# Nanobody substitutions against a DUF2513 protein

The target is a DUF2513 domain-containing protein from Pseudomonadota.

Target sequence: MKRDLDLVRDLLLALEERHSGHIYPAKLKVAGRSGYEVSYHLAILEDAGFVRRPEVTITPGSVVSGRAIQQAGSSIRMTWQGHEFLDTVRDPEIWRKTKAGASKVGSVGVDLLWGLAKEYVRAEIKERLGISLE

Starting nanobody, numbered sequentially along the chain: QVQLQESGGGLVQAGGSLRLSCAASGNISGIRMMGWYRQAPGKERELVAGIFRGFGPAYADSVKGRFTISRDNAKNTVYLQMNSLKPEDTAVYYCAVSRRFLSDEDDAYDYWGQGTQVTVSS

Predicted starting complex, target first:
Amino acid sequence: MKRDLDLVRDLLLALEERHSGHIYPAKLKVAGRSGYEVSYHLAILEDAGFVRRPEVTITPGSVVSGRAIQQAGSSIRMTWQGHEFLDTVRDPEIWRKTKAGASKVGSVGVDLLWGLAKEYVRAEIKERLGISLE
Amino acid sequence: QVQLQESGGGLVQAGGSLRLSCAASGNISGIRMMGWYRQAPGKERELVAGIFRGFGPAYADSVKGRFTISRDNAKNTVYLQMNSLKPEDTAVYYCAVSRRFLSDEDDAYDYWGQGTQVTVSS
């Protein structure tokens, strides 16, 4: 399954809108996307460090079912880094330019994508507001 | 709703210093930019300095090296330290905040203070 950058961004937007700080992946829906697409891209977001699963800690001597362990380890939430990436790419014009720039380089690694987005934000702020972000 | 309260303006001789303060209150979650604009008589309003979340502070070329913007997150207050003031810095200074970095309109900010007068005598 090919990586879809729009779904990456849309999943972070969907996670941000949640009232709860965590969600089971099966309950996370994105219009026009299959559960397979969502699950694949959530794994990509986890690899990028933008979402994570809570740690499951088992106290010695306690009785915990395998189902309870599996359920605790299967929920997800957005990380601080995921929030900062989303802030950078939230503006649709910045996002469009970032995707175009990544396409020209032929790579979509998270560090490159985020760095391009930051440079486009700096350029746009300079053009519109006349100041240079450092 | 966000409320902004500026203070610290006034009259100063050229070469002097002033420190402006802007305290933000109300629903301040999701603010991504805080900064200062100024408007001199007969001129358009211009951005002087800003703090953009995830970036360092930024300054207009005309004030770079003389002005310093800083933020106290515990007090939700942004400060503008203005040193080596010139008569050309005379303006009404406005605190502004935004929930986004960019806007489709000339005003890049969602909320504005009432303004504080800074007058630099020659």
């Amino acid at each position: 399954m090919k990586r879809d950058l729009d779904l990456v961004r849309d999943l972070l937007l969907a996670l941000e809108e949640r009232h709860s700080g965590h969600i089971y992946p099966a309950k996370l829906k994105v219009a026009g996307r299959s559960g397979y697409e969502v699950s694949y891209h959530l794994a990509i977001l986890e690899d990028a460090g933008f979402v994570r699963r809570p740690e499951v800690t088992i106290t010695p001597g306690s009785v915990v079912s395998g189902r309870a362990i599996q359920q605790a380890g299967s929920s997800i939430r957005m990380t601080w880094q995921g929030h900062e990436f989303l802030d950078t790419v939230r503006d649709p014009e910045i996002w469009r330019k970032t995707k175009a720039g990544a396409s020209k380089v032929g790579s979509v690694g998270v560090d490159l994508l985020w760095g391009l987005a930051k440079e486009y934000v700096r350029a746009e702020i300079k053009e519109r507001l006349g100041i240079s972000l450092e | 709703q966000v409320q902004l309260q500026e203070s610290g303006g006034g009259l100063v001789q050229a070469g002097g210093s002033l420190r402006l303060s802007c305290a933000a209150s109300g629903n301040i979650s999701g603010i991504r930019m805080m900064g200062w604009y100024r408007q001199a008589p007969g001129k358009e309003r211009e951005l002087v300095a800003g703090i953009f979340r995830g970036f360092g502070p930024a300054y207009a070329d005309s004030v770079k090296g003389r002005f310093t913007i800083s933020r106290d997150n515990a007090k939700n207050t942004v400060y503008l330290q203005m040193n080596s003031l010139k008569p050309e810095d005379t303006a009404v200074y406005y605190c502004a905040v935004s929930r986004r970095f960019l806007s489709d309109e000339d005003d890049a900010y969602d909320y504005w203070g009432q303004g504080t007068q800074v007058t630099v005598s020659s």

All structures and outcomes here are computed predictions, untested by experiment.

## Mutant 1

When aspartate 104 to tryptophan is introduced into the starting binder, predicted binding improves. This CDR3 aspartate only grazes target Arg128, whereas tryptophan lies against target Glu124, Arg128 and Leu129. Its broad ring probably helps by covering the nonpolar parts of these helical side chains. The mutant becomes the running best.

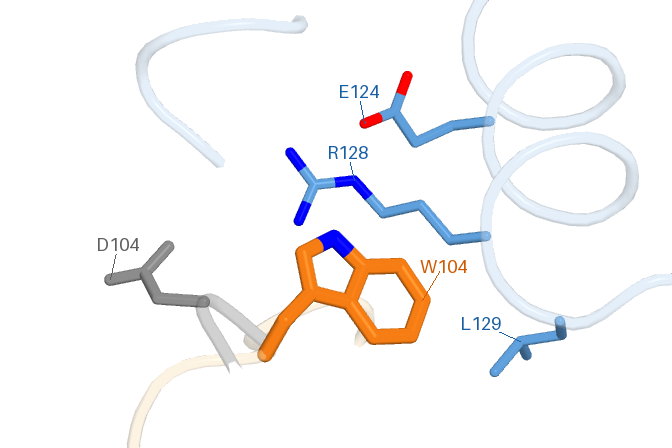
Aspartate 104 (gray) to tryptophan (orange), with target Glu124, Arg128 and Leu129 (blue). Throughout, dashed lines are the polar contacts of just the one model drawn; the description keeps to bonds found in a majority of the models.

## Mutant 2

Note: arginine 32 to lysine, tyrosine 59 to arginine and tryptophan 104 to arginine are together expected to strengthen the complex. In CDR1, Lys32 keeps the salt bridge to target Asp87, losing the one to Glu16 but escaping the like charge of Arg90. In CDR2, Arg59 adds a salt bridge to target Glu134. Arg104 hydrogen-bonds to the backbone of target Arg128, despite their shared charge. No substitution can be credited alone, and all three are carried forward.

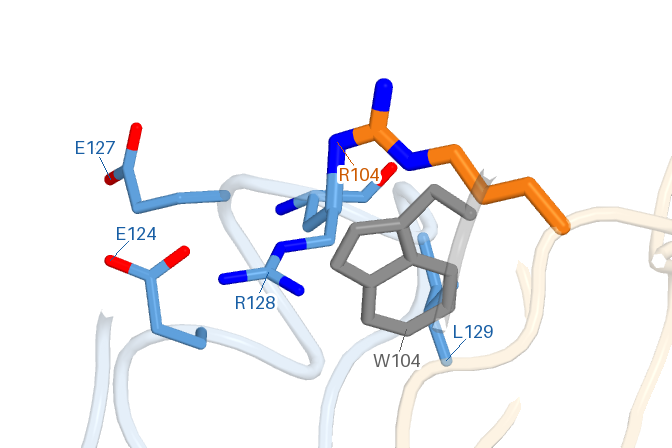
Tryptophan 104 to arginine, with target Glu124, Glu127, Arg128 and Leu129.

## Mutant 3

Should glycine 50 to asparagine, phenylalanine 52 to tryptophan and leucine 102 to phenylalanine be made, predicted recognition will deteriorate sharply. The mutant has no reliable placement on the target. In the running best, Phe52 (CDR2) meets target Ile125, Leu129 and Ile131, while Leu102 (CDR3) nestles among Asp91, Ile94, Glu124, Ile125, Arg128 and Leu129. Every replacement is larger, so crowding is plausible. None is kept.

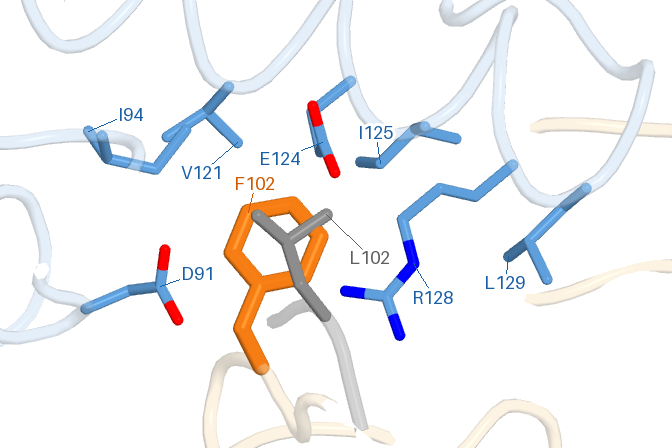
Leucine 102 to phenylalanine, with target residues including Ile94, Ile125 and Leu129.

## Mutant 4

The short version for alanine 108 to tryptophan: likely worse binding. The CDR3 alanine makes no lasting contact, while tryptophan reaches target Ile125, Arg128 and Leu129. Elsewhere, binder Pro57 stops resting against target Glu134, and binder Lys32 approaches the like-charged target Arg90. These side effects may outweigh the added contact, and alanine stays.

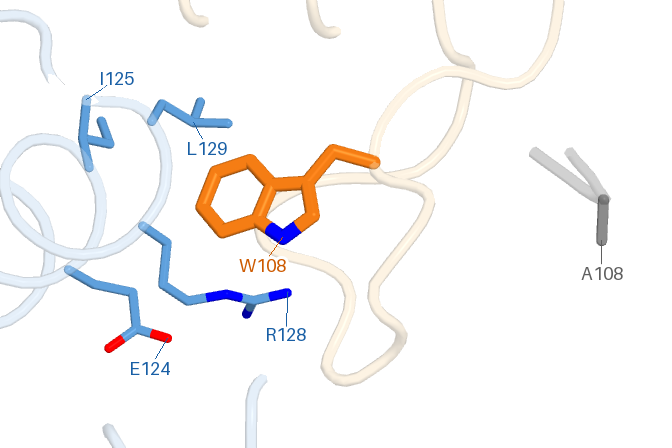
Alanine 108 to tryptophan, with the old binder overlaid on the new pose near target Ile125, Arg128 and Leu129.

## Mutant 5

When leucine 102 to valine is introduced into the running best, predicted binding declines steeply. Valine still touches target Glu124, Ile125 and Arg128 but loses Asp91, Ile94 and Leu129. One carbon shorter, it seems unable to span the gap between the target's helices. Leucine stays.

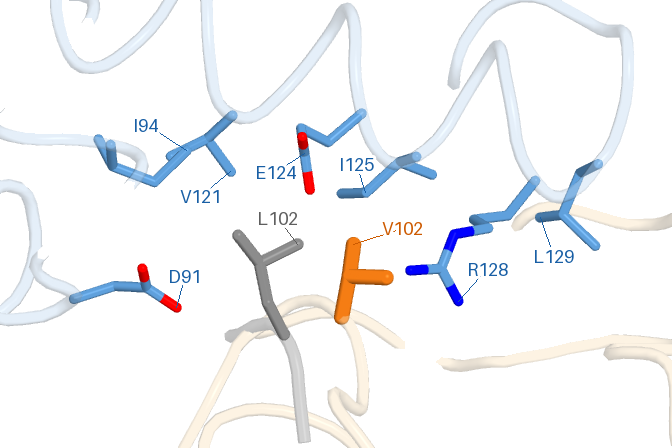
Leucine 102 to valine, with target residues including Asp91, Ile94 and Ile125.

## Mutant 6

Note: arginine 59 to histidine, arginine 100 to tryptophan and leucine 102 to methionine are expected to weaken the complex greatly. His59 loses the backbone hydrogen bond to target Ser132 and the salt bridge to Glu134. Met102 retains only target Glu124 and Ile125. In CDR3, Trp100 removes a like-charge pairing with target Arg90 and adds contact with Asp91, but any benefit appears swamped. The mutant is discarded.

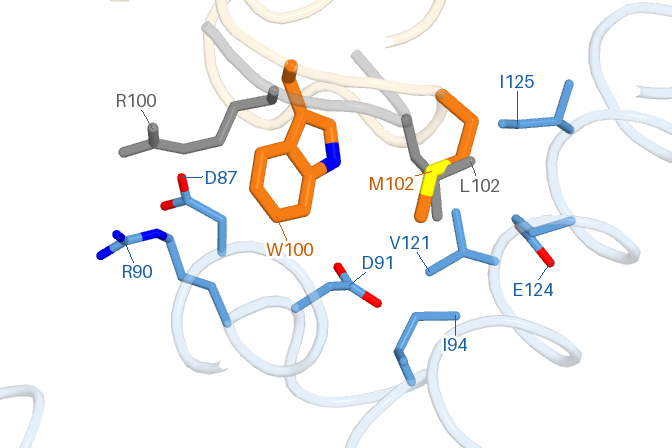
Leucine 102 to methionine and arginine 100 to tryptophan, with target residues including Arg90, Asp91 and Ile94.

## Mutant 7

Should glycine 50 to glutamine, glycine 56 to glutamate and leucine 102 to isoleucine be made, modelled recognition will deteriorate severely. No dependable complex emerges. The two CDR2 glycines skim target Ile131 and Leu133, respectively, so long polar replacements may fit poorly, and isoleucine reshapes a well-surrounded side chain. The causes cannot be separated, and the running best stands.

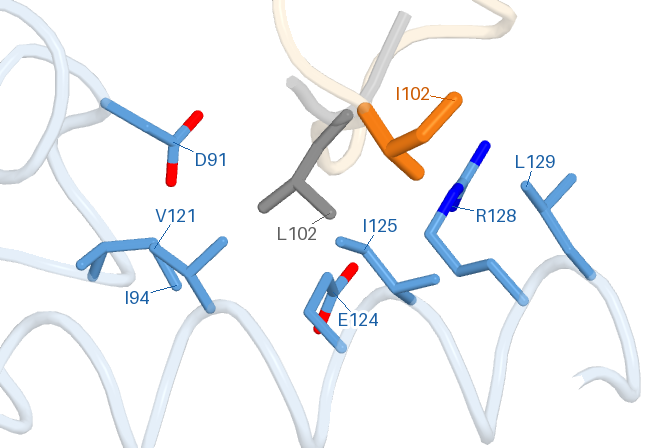
Leucine 102 to isoleucine, with target residues including Ile94, Glu124 and Ile125.

## Mutant 8

The short version for arginine 53 to lysine, glycine 56 to glutamate and alanine 58 to valine, all in CDR2: likely much worse binding. Lys53 adds a salt bridge to target Asp87, but Glu56 sits against the similarly acidic target Glu134, and Val58 loses target Leu133. The binder shifts, breaking Pro57's backbone hydrogen bond with target Glu134. Added bulk may pry this edge away from the target's tail. Nothing is kept.

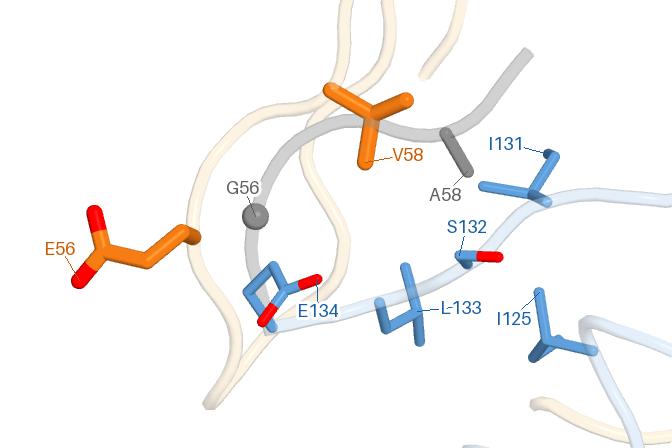
Alanine 58 to valine and glycine 56 to glutamate, with target Ile131, Leu133 and Glu134.

## Mutant 9

When leucine 102 to glutamate is introduced into the running best, predicted binding falls drastically, and the binder cannot be placed with confidence. Leucine's site would put a carboxylate beside the target's hydrophobic Ile94 and Ile125 and acidic Asp91 and Glu124. Both loss of hydration and charge repulsion probably count against it. Leucine stays.

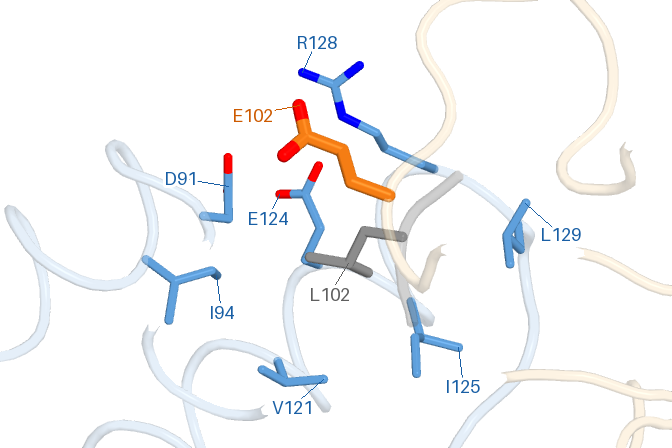
Leucine 102 to glutamate, with target residues including Asp91, Ile94 and Glu124.

## Mutant 10

Note: phenylalanine 55 to asparagine, alanine 58 to tyrosine and leucine 102 to alanine are expected to weaken the complex severely. The binding arrangement becomes uncertain. In the running best, Phe55 (CDR2) covers target Lys118, Val121, Arg122 and Leu133, and Ala58 tucks against Ile131 and Leu133. Shrinking two hydrophobic side chains while enlarging a snug one could spoil the fit in several places. The mutant is dropped.

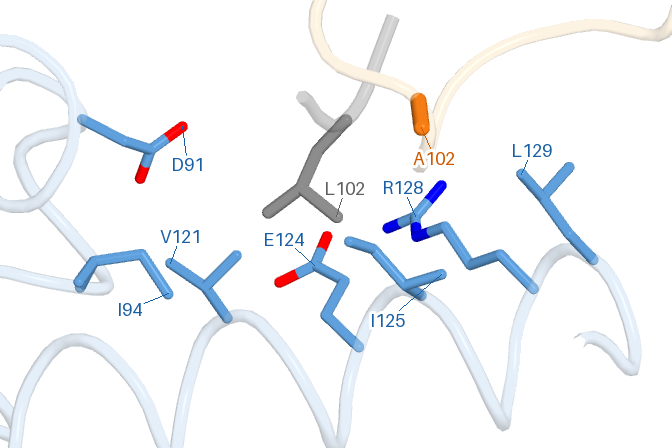
Leucine 102 to alanine, with target residues including Ile94, Ile125 and Leu129.

## Mutant 11

Should phenylalanine 55 to methionine, proline 57 to threonine and serine 103 to aspartate be made, predicted recognition will deteriorate greatly. Met55 loses target Leu133, and Thr57 keeps only its backbone bond to target Glu134. Binder Phe52 also trades target Leu129 and Ile131 for Leu133. New hydrogen bonds, from Met55 to target Arg122 and Asp103 to target Arg128, apparently cannot offset the disturbed hydrophobic packing. The running best is unchanged.

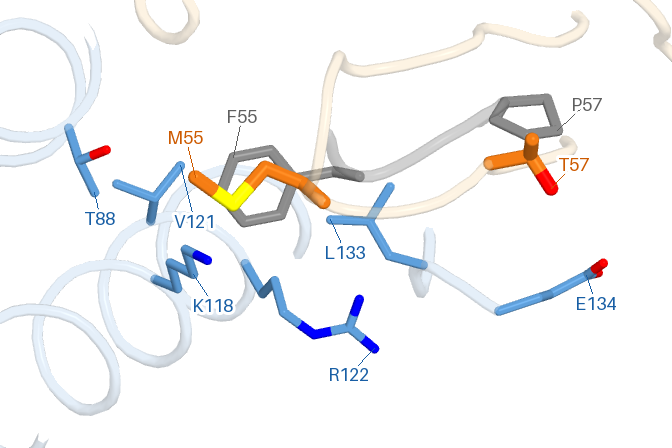
Phenylalanine 55 to methionine and proline 57 to threonine, with target residues including Val121, Leu133 and Glu134.

## Mutant 12

The short version for glutamate 105 to glycine: likely better binding. Neither residue makes lasting contact from this CDR3 position, although binder Phe55 now reaches target Ile125. The contacts do not really explain the gain; removing a negative charge or freeing the loop might contribute. This mutant becomes the running best.

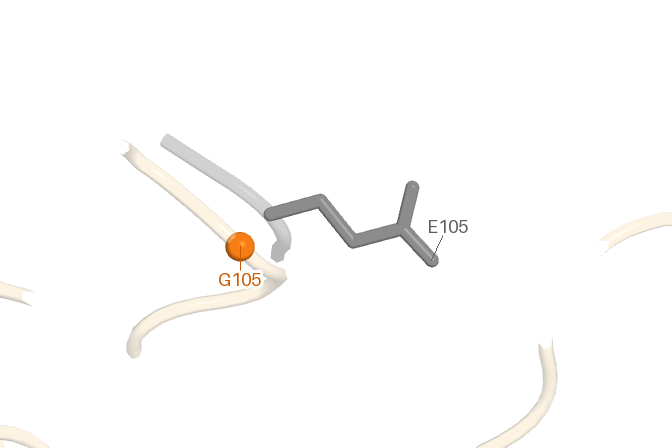
Glutamate 105 to glycine, with no target residue near enough to draw.

## Mutant 13

When arginine 59 to tyrosine, arginine 104 to aspartate and glycine 105 to aspartate are introduced into the running best, predicted binding declines sharply. Tyr59 preserves the backbone bond to target Ser132, and Asp105 stays clear of the target. Asp104 gives up arginine's hydrogen bond and close contact with target Arg128. This echoes the first mutant in suggesting that aspartate is too short here, though the other substitutions may contribute. None is kept.

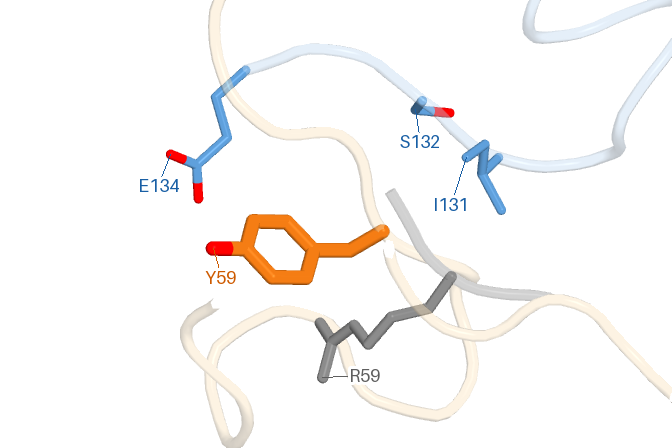
Arginine 59 to tyrosine, with target Ile131, Ser132 and Glu134.

## Mutant 14

Note: leucine 102 to tryptophan is expected to weaken the complex greatly. The ring keeps most of leucine's partners, exchanging target Asp91 for Leu129. However, binder Phe55 loses target Ile125, and binder Arg59 loses its backbone bond to target Ser132. The extra bulk seems to be accommodated at the expense of CDR2, so leucine stays.

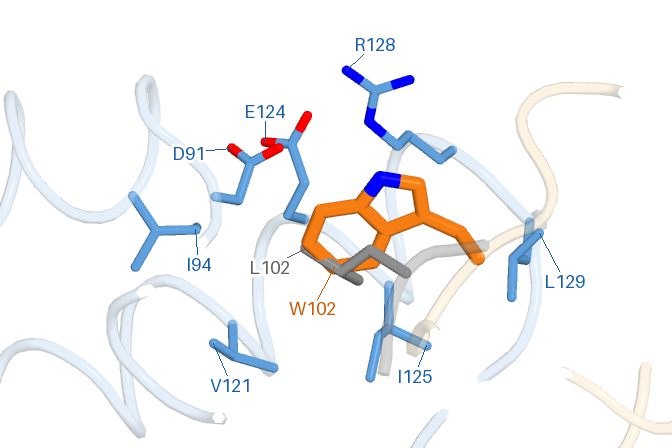
Leucine 102 to tryptophan, with target residues including Asp91, Ile94 and Leu129.

## Mutant 15

Should phenylalanine 55 to isoleucine, arginine 100 to glutamine and phenylalanine 101 to asparagine be made, computed recognition will deteriorate severely. No trustworthy binding position is found. In the running best, both phenylalanines touch target Val121, and Arg100 leans on target Arg90. Losing both rings may uncover a shared hydrophobic patch, but the individual effects are unknown. The mutant is set aside.

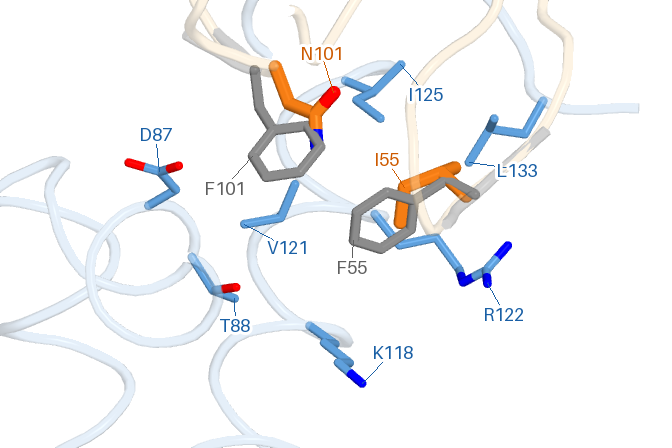
Phenylalanine 55 to isoleucine and phenylalanine 101 to asparagine, overlaid on the earlier pose near target Lys118, Val121 and Ile125.

## Mutant 16

The short version for leucine 102 to alanine, now on its own: likely much worse binding. The methyl group loses target Asp91, Ile94 and Ile125. Binder Arg104 gains salt bridges to target Asp91 and Glu124, but these seem a poor replacement for filling the site. Leucine is retained.

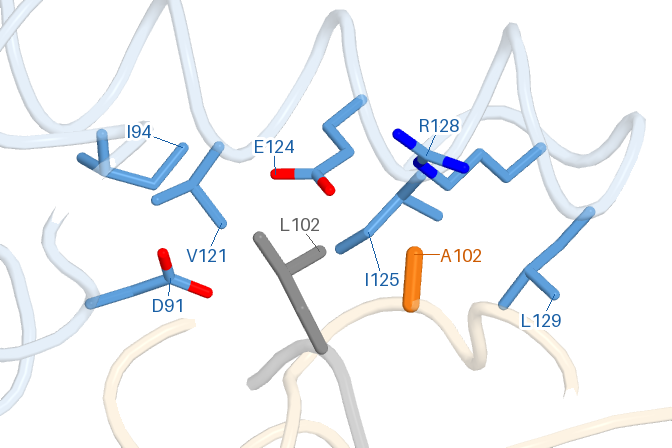
Leucine 102 to alanine, with target residues including Asp91, Ile94 and Ile125.

## Mutant 17

When arginine 53 to asparagine, proline 57 to glutamine and serine 103 to isoleucine are introduced into the running best, predicted binding drops steeply. Asn53 loses a glancing contact with target Glu84, Gln57 keeps the backbone bond to target Glu134, and Ile103 gains target Asp91 and Glu124. The binder shifts, however, pulling its Phe52 and framework Leu47 off target Ile131, which may explain the decline. None is carried forward.

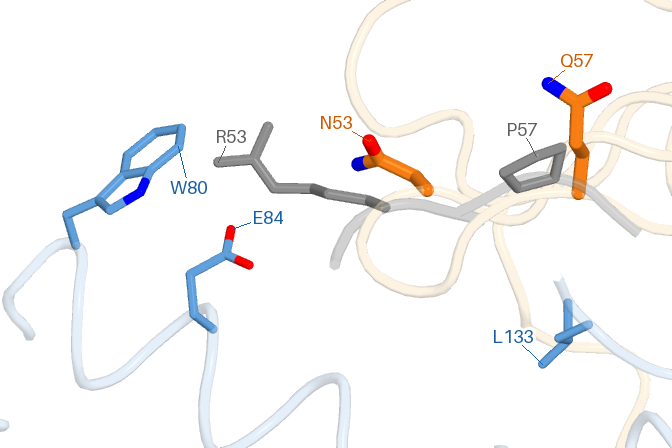
Proline 57 to glutamine and arginine 53 to asparagine, with target Trp80, Glu84 and Leu133.

## Mutant 18

Note: leucine 102 to isoleucine, made alone, is expected to weaken the complex greatly. Isoleucine touches target Asp91 and Glu124 but loses Ile94, Ile125 and Arg128. It has leucine's size and hydrophobicity but branches nearer the backbone, which suggests that shape matters in its own right. The running best stands.

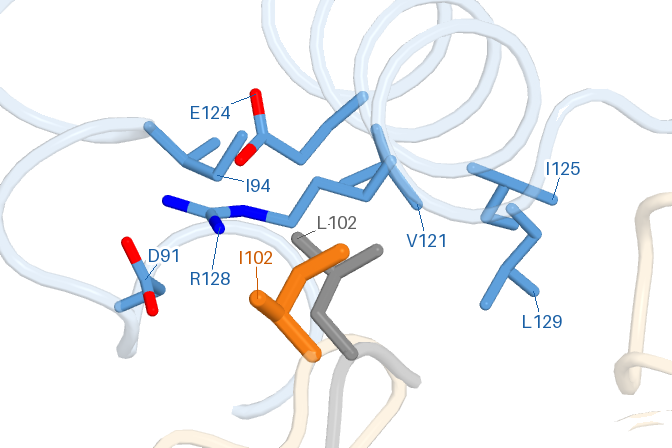
Leucine 102 to isoleucine, with target residues including Ile94, Ile125 and Arg128.

## The resulting design

The overall best is mutant 12, carrying Lys32, Arg59, Arg104 and Gly105. Its interface is modelled with confidence, and it is predicted to bind far better than the starting nanobody.

Final sequence: QVQLQESGGGLVQAGGSLRLSCAASGNISGIKMMGWYRQAPGKERELVAGIFRGFGPARADSVKGRFTISRDNAKNTVYLQMNSLKPEDTAVYYCAVSRRFLSRGDDAYDYWGQGTQVTVSS

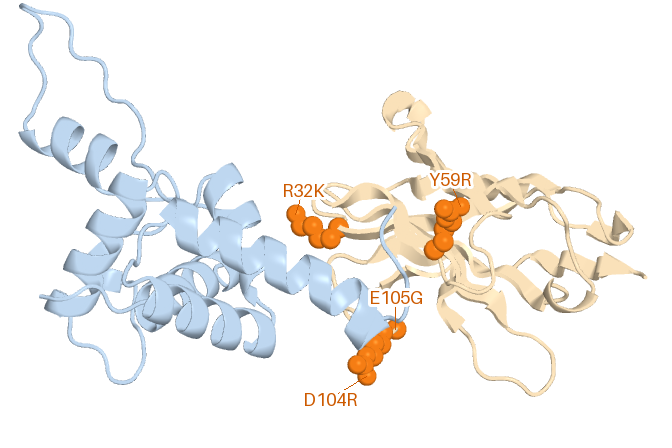
The final complex, with the target pale blue, the binder pale orange and side chains that differ from the start as orange spheres.

## What the predictions favor

Above all, the predictions favor leucine at binder position 102, between target Asp91 and Ile94 on one side and Glu124, Ile125 and Arg128 on the other. Smaller, larger, differently branched and acidic replacements each fare far worse alone.

Binder Leu47, Phe52, Phe55, Ala58 and Phe101 cover the hydrophobic surface running from target Val121 to Leu133. Keeping the rings, and keeping positions 50, 56 and 58 small, appears preferable, though that evidence comes from combined substitutions.

Around this core, binder positions 57 and 59 form backbone hydrogen bonds with target Glu134 and Ser132. Binder Lys32 pairs with target Glu84 and Asp87, and binder Asp61 with target Lys126. Position 104 favors a long side chain that reaches target Arg128, and position 105 favors glycine over glutamate.

The predictions argue against acidic residues at binder positions 102, 104 and 105, tryptophan at 108, and new contacts gained at the cost of the existing hydrophobic fit.